Mutating a nanobody against a STAS domain-containing protein

The target is a STAS domain-containing protein from Roseibium: MNTDNIADEGSVFSLPEQCDLAAAALVHSTLVELLSGPVLEIDAGRVERCSTSVAQILLAASKEVDDQGGKMNVRNMTPAFLKCFEDLGLAQNVKIWE

The binder starts as this nanobody, numbered sequentially like the target: QVQLQESGGGLVQAGGSLRLSCTVSGRILSYHALGWFRQAAGKGREFVAAMRLINGNTYHTDSVKGRFTISKDSAKNTMYLQMNSLKPEDTAVYYCAHAEYWDPSSFEGLEINWGQGTQVTVSS

Every structure and every effect on binding described here comes from computation, not experiment.

Round 1 makes W102N in the binder's CDR3. The variant's engagement with the target is predicted to fade. W102 hydrogen-bonds through its backbone to S29 on a target helix. Asparagine has the same backbone, so that bond alone does not explain the result, and the variant cannot be placed reliably enough to read its contacts.

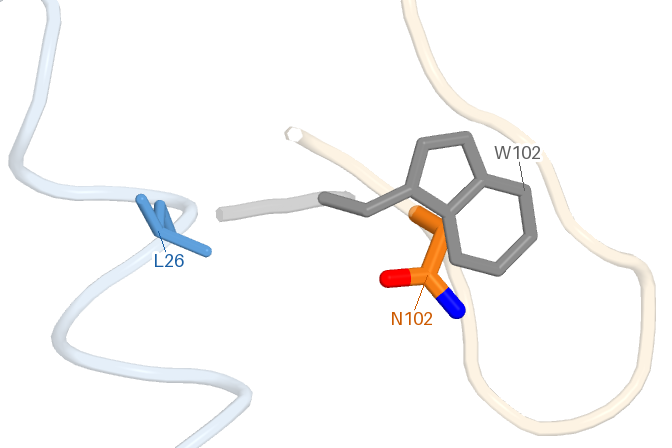
W102N beside target L26, with the old side chain in gray, the new one in orange and the target in blue. Throughout, dashed lines are the polar contacts of just the one model drawn; a bond that most other predictions lack is treated as absent in the text.

Round 2 makes I28V in CDR1. In the model, the variant seems to bind about as strongly as the current lead, which is the starting design. I28 only grazes target N5 and A7, and valine, one carbon smaller, similarly brushes N5, I6 and A7. Little appears to rest on that carbon, and I28 stays.

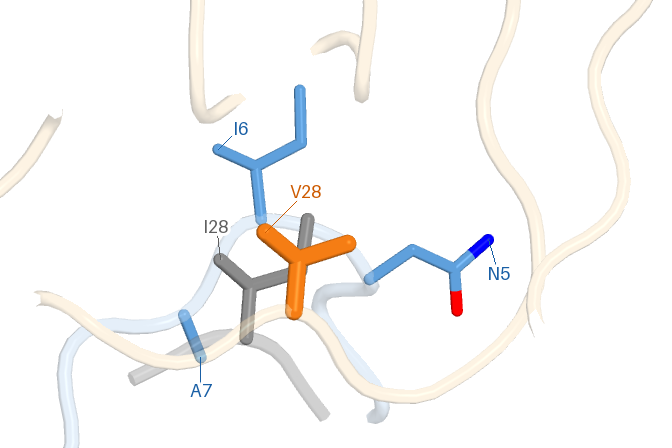
I28V with target N5, I6 and A7.

Round 3 turns to CDR2. Were the binder to take on I54F, the expected result would be essentially no change in binding. I54 rests against target L34. Phenylalanine is also hydrophobic and might serve the same purpose, although its position is too uncertain to confirm this. The mutation is not kept.

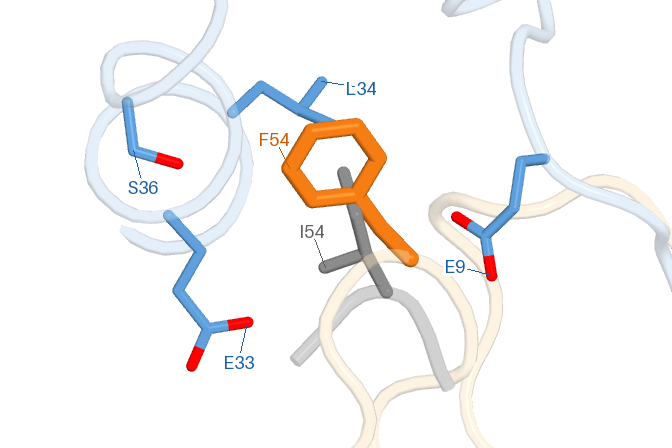
I54F with target E9, E33, L34 and S36.

Round 4 makes Y59K in CDR2, and predicted engagement weakens. Y59 hydrogen-bonds to target E33. Lysine could in principle form a salt bridge there, but no dependable model shows one. Opposite charge alone appears insufficient, perhaps because binder R52 already pairs with that glutamate.

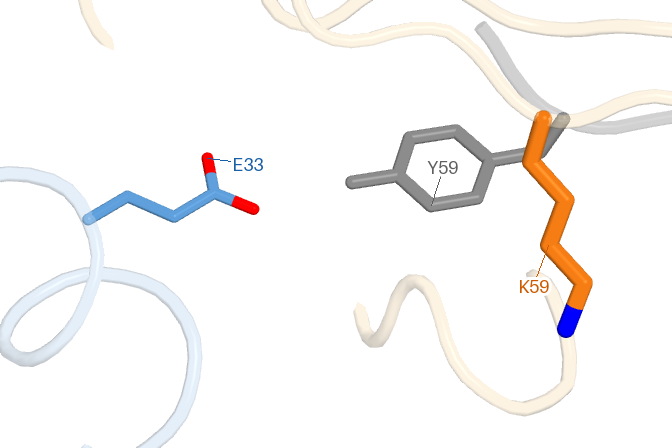
Y59K with target E33.

Round 5 combines Y101R and E108Q in CDR3. The modelled variant seems to bind less strongly than the current lead. Y101 lies against target F13, S14, P16 and L26, and hydrogen-bonds to R46 and the S14 backbone, whereas binder E108 only skims target L26. Losing the ring is the likelier cause, but the mutations come together and the new arrangement is unresolved.

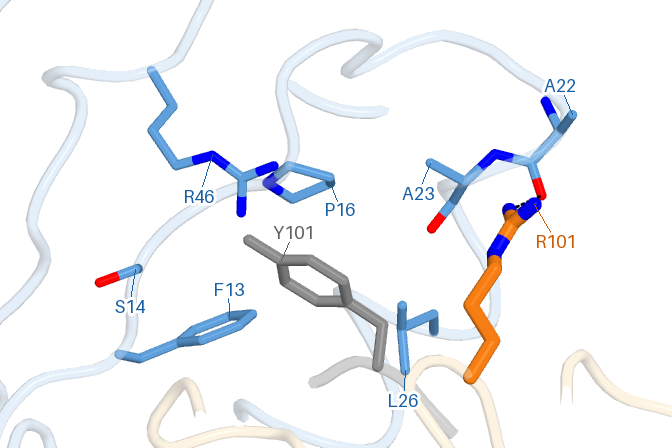
Y101R with target F13, S14, P16, L26 and R46.

Round 6 pairs S30W in CDR1 with Y59F in CDR2. Were the binder to adopt both, a loss of binding would be expected. S30 hardly reaches target S11, and tryptophan needs far more room. Y59F removes the hydroxyl that can bond to target E33. Either could be responsible, and the variant has no clear placement to help decide.

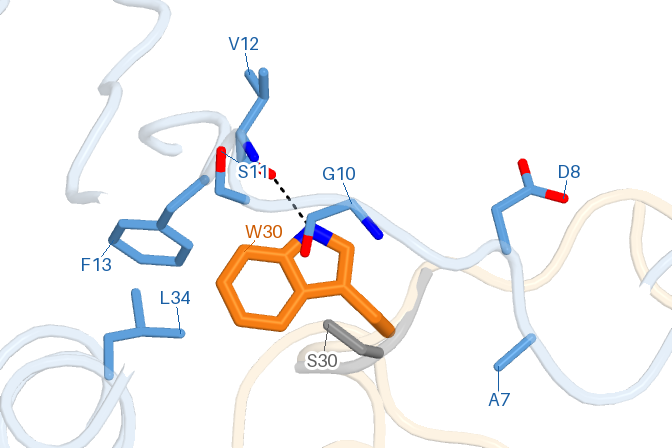
S30W with target A7, D8, G10, S11, V12, F13 and L34.

Round 7 makes Y31R in CDR1, and engagement is predicted to decline. Y31 nestles among target V12, F13, T30 and L34 and hydrogen-bonds to the S14 backbone, spanning a loop and a helix. Where arginine would sit is unclear, but its charge probably suits this largely nonpolar patch poorly.

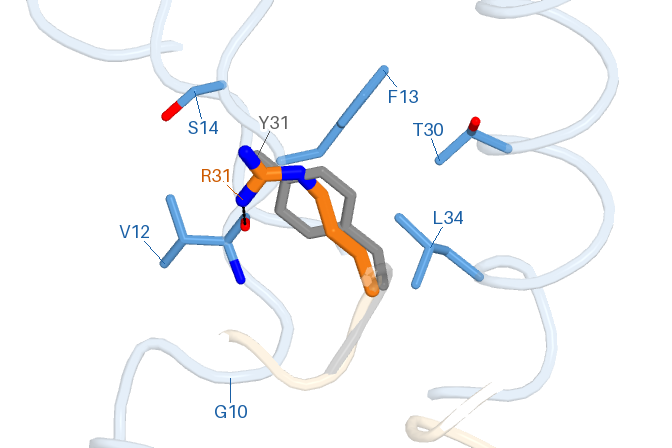
Y31R with target V12, F13, S14, T30 and L34.

Round 8 makes Y101N in CDR3. It seems from the prediction that this variant binds less strongly than the current lead. Asparagine can form hydrogen bonds, but it lacks the reach and broad face with which tyrosine covers target F13, P16 and L26. The new contacts are unknown, yet this single mutation supports the inference from round 5 that the ring matters.

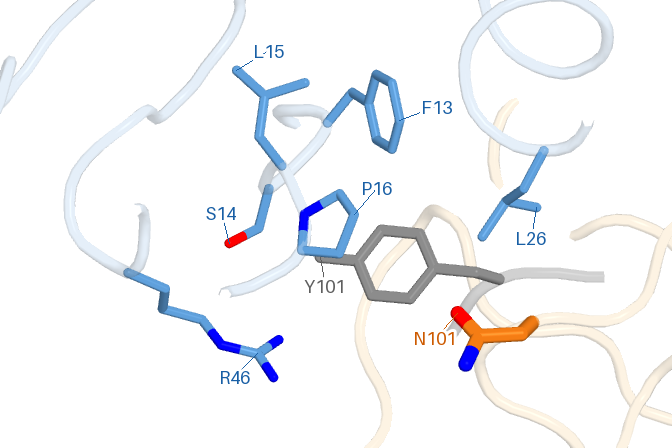
Y101N with target F13, S14, L15, P16, L26 and R46.

Round 9 returns to CDR1. Were the binder to take on Y31D, the computed result would be weaker binding. No trustworthy arrangement emerges, but aspartate is short and charged, an unlikely substitute for a ring against target V12, F13 and L34. Together with round 7, this suggests that the site welcomes neither charge.

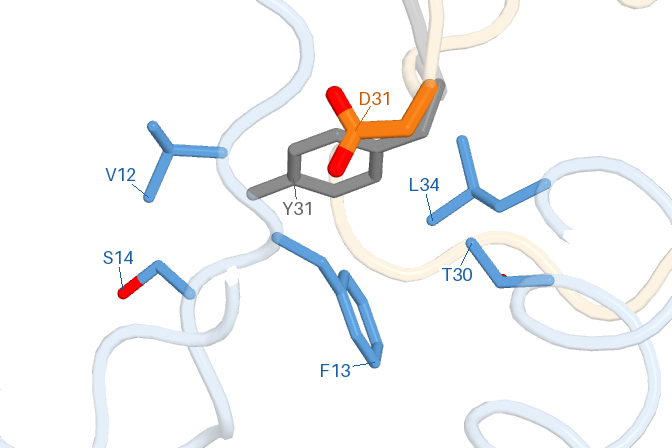
Y31D, laid onto the earlier design's pose, with target V12, F13, S14, T30 and L34.

Round 10 combines L29Y and S30Y in CDR1, and modelled engagement fades. Binder L29 and S30 make only glancing contact with target V12 and S11, respectively. Adjacent rings may crowd this target loop, but the variant's placement is uncertain and the mutations cannot be judged separately. The starting design remains the current lead.

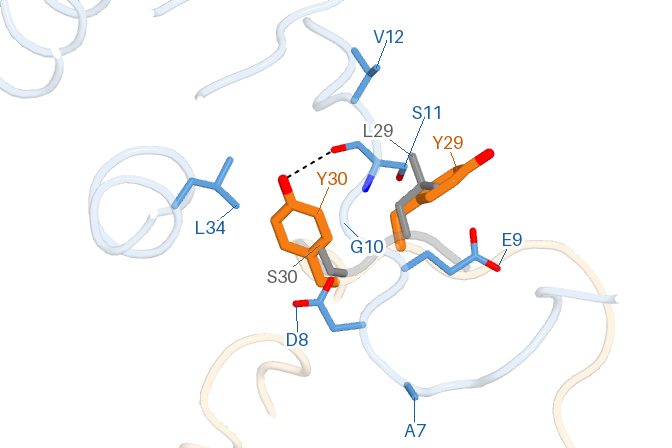
L29Y and S30Y with target residues A7 through V12 and L34.

Round 11 combines E100S and W102F in CDR3. The variant is predicted to bind more strongly than the current lead and takes its place. The mutated residues do not explain why: E100 forms a salt bridge with target R46, while serine has no lasting contact, and F102 only brushes target L26, S29 and T30, where W102 has its backbone bond to S29. Binder Y101 also loses its bond to R46.

The gains lie elsewhere. Binder S30 hydrogen-bonds to the backbone of target G10, binder N55 bonds to target E33, and binder L110 settles against target P16. The nanobody may be seating itself differently, though this round cannot credit either mutation alone.

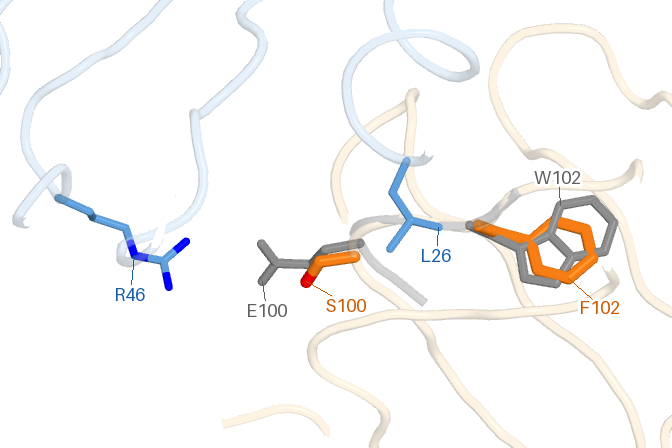
E100S and W102F with target L26 and R46.

Round 12 revisits CDR2. Were the current lead to take on I54Y, binding would be expected to drop. Isoleucine sits against target L34, whereas tyrosine merely grazes target D8 and E33. Binder N55 loses its bond to E33, although Y101 gains contact with target T30. Since phenylalanine is tolerated in the starting design, the polar hydroxyl may be more troublesome than the ring. I54 stays.

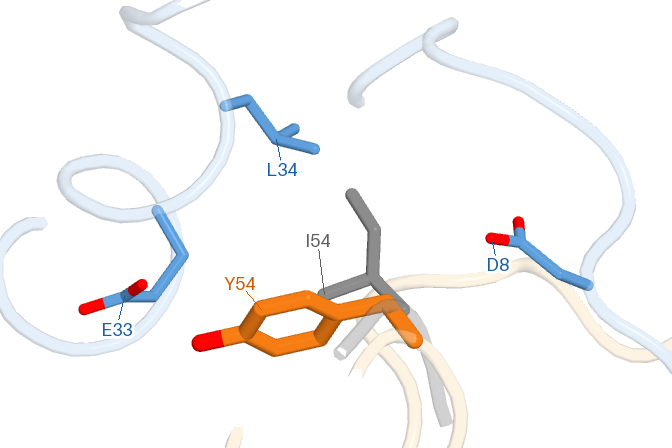
I54Y with target D8, E33 and L34.

Round 13 makes L53P in CDR2, and predicted engagement intensifies. In the current lead, L53 scarcely meets target I6, but proline fits against it. Its compact ring also restricts the backbone, which may hold CDR2 in a useful shape. Binder I28 trades packing against target N5 for a hydrogen bond between their backbones, Y101 gains contact with target T30, and framework K72 leaves target I6. L53P is carried forward.

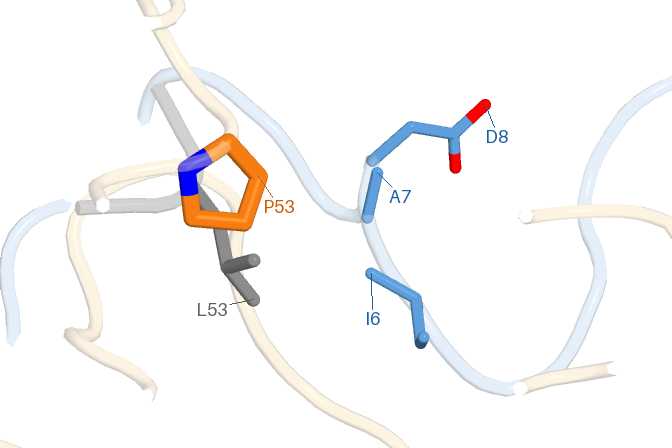
L53P with target I6, A7 and D8.

Round 14 makes Y31H in CDR1. As modelled, the variant seems to bind less strongly than the current lead. Histidine preserves the packing against target F13, T30 and L34 and the bond to the S14 backbone, so local contacts do not account for the decline. Further away, binder I28 loses its backbone bond to target N5, and L110 leaves target P16. The smaller ring may shift the overall fit.

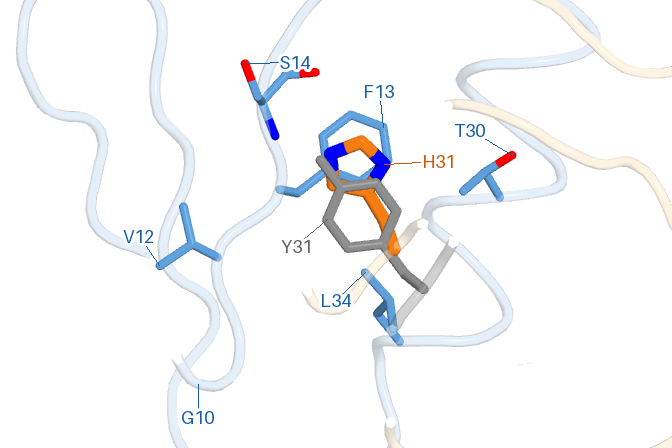
Y31H with target V12, F13, S14, T30 and L34.

Round 15 stays at this position. Were the binder to take on Y31F, the predicted result would be a large loss of binding. Phenylalanine lies against target V12, F13, S14 and T30, but gives up target L34 and the hydrogen bond to the S14 backbone. CDR3 loosens too: Y101 loses its packing and F102 its backbone bond with target T30, while D103 leaves target S29. Only a hydroxyl has been removed, which suggests that its bond positions the ring and helps seat the wider interface. Y31 stays.

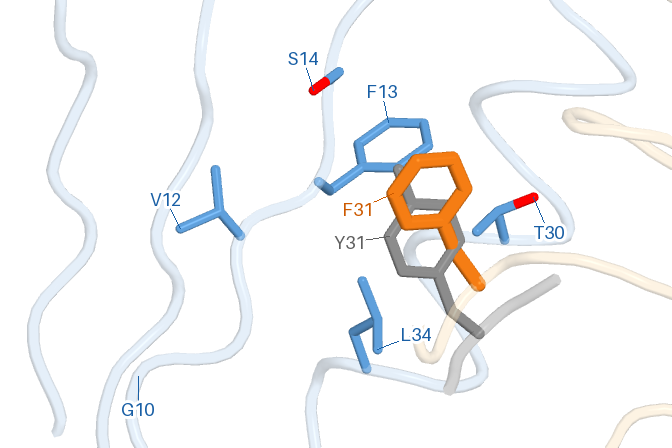
Y31F with target V12, F13, S14, T30 and L34.

Round 16 makes L29R in CDR1, and engagement is computed to strengthen. Leucine only skims target V12, whereas arginine hydrogen-bonds to its backbone. A long side chain tipped with donors can reach a backbone carbonyl that leucine cannot use. This apparently outweighs the loss of the backbone bond between binder I28 and target N5, and L29R joins the current lead.

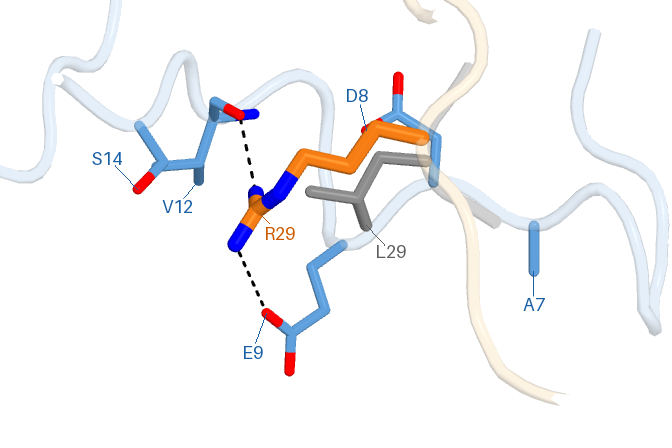
L29R with target A7, D8, E9, V12 and S14.

Round 17 makes F102W, restoring the original CDR3 residue. The prediction is that this variant binds far less strongly than the current lead. F102 hydrogen-bonds through its backbone to target S29 and T30, while tryptophan only brushes these and L26. Binder Y31 loses a bond to the backbone of target V12, and Y101 leaves target T30. A new bond from D103 to target S29 and packing of L110 against target L26 do not compensate. The larger ring plausibly displaces CDR3 from the helix. This isolates a preference for phenylalanine in the present background, while E100S remains untested alone.

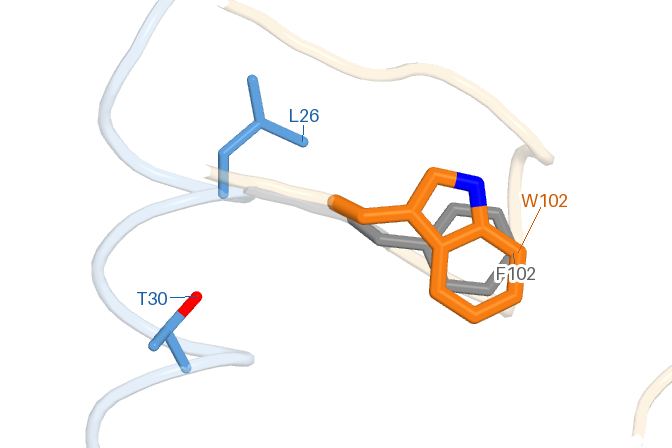
F102W with target L26 and T30.

The best design is therefore the one from round 16, carrying L29R, L53P, E100S and W102F. It is predicted to bind far more strongly than the starting nanobody, with moderate confidence in the modelled interface.

Its sequence is: QVQLQESGGGLVQAGGSLRLSCTVSGRIRSYHALGWFRQAAGKGREFVAAMRPINGNTYHTDSVKGRFTISKDSAKNTMYLQMNSLKPEDTAVYYCAHASYFDPSSFEGLEINWGQGTQVTVSS

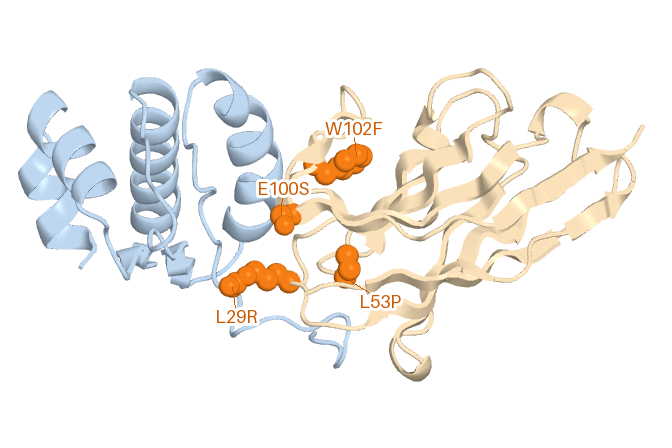
The whole final complex, with the target in pale blue, the binder in pale orange and the side chains that differ from the start as orange spheres.

Against this target, the predictions favor a binder built around tyrosines at 31 and 101. Each lays a ring between the target's F13 loop and the helix bearing T30, and each hydrogen-bonds to the backbone of target S14. Around them, the binder does best with a long donor such as arginine at 29 to reach the target's V12 backbone, proline at 53 against target I6, and a nonpolar side chain at 54 against target L34. Phenylalanine is preferred at 102, where the binder's backbone meets the helix. Polar partners complete the modelled interface, with binder R52 and N55 at target E33, binder E111 at target R46 and binder R27 at target E9, although no round mutates them.

The predictions argue against replacing either central tyrosine, even with a close relative such as phenylalanine or histidine at 31. They also disfavor tryptophan or asparagine at binder position 102, tyrosine at 54 and lysine at 59. Large aromatic residues at binder positions 29 and 30 look unpromising too, though that evidence comes only from paired mutations.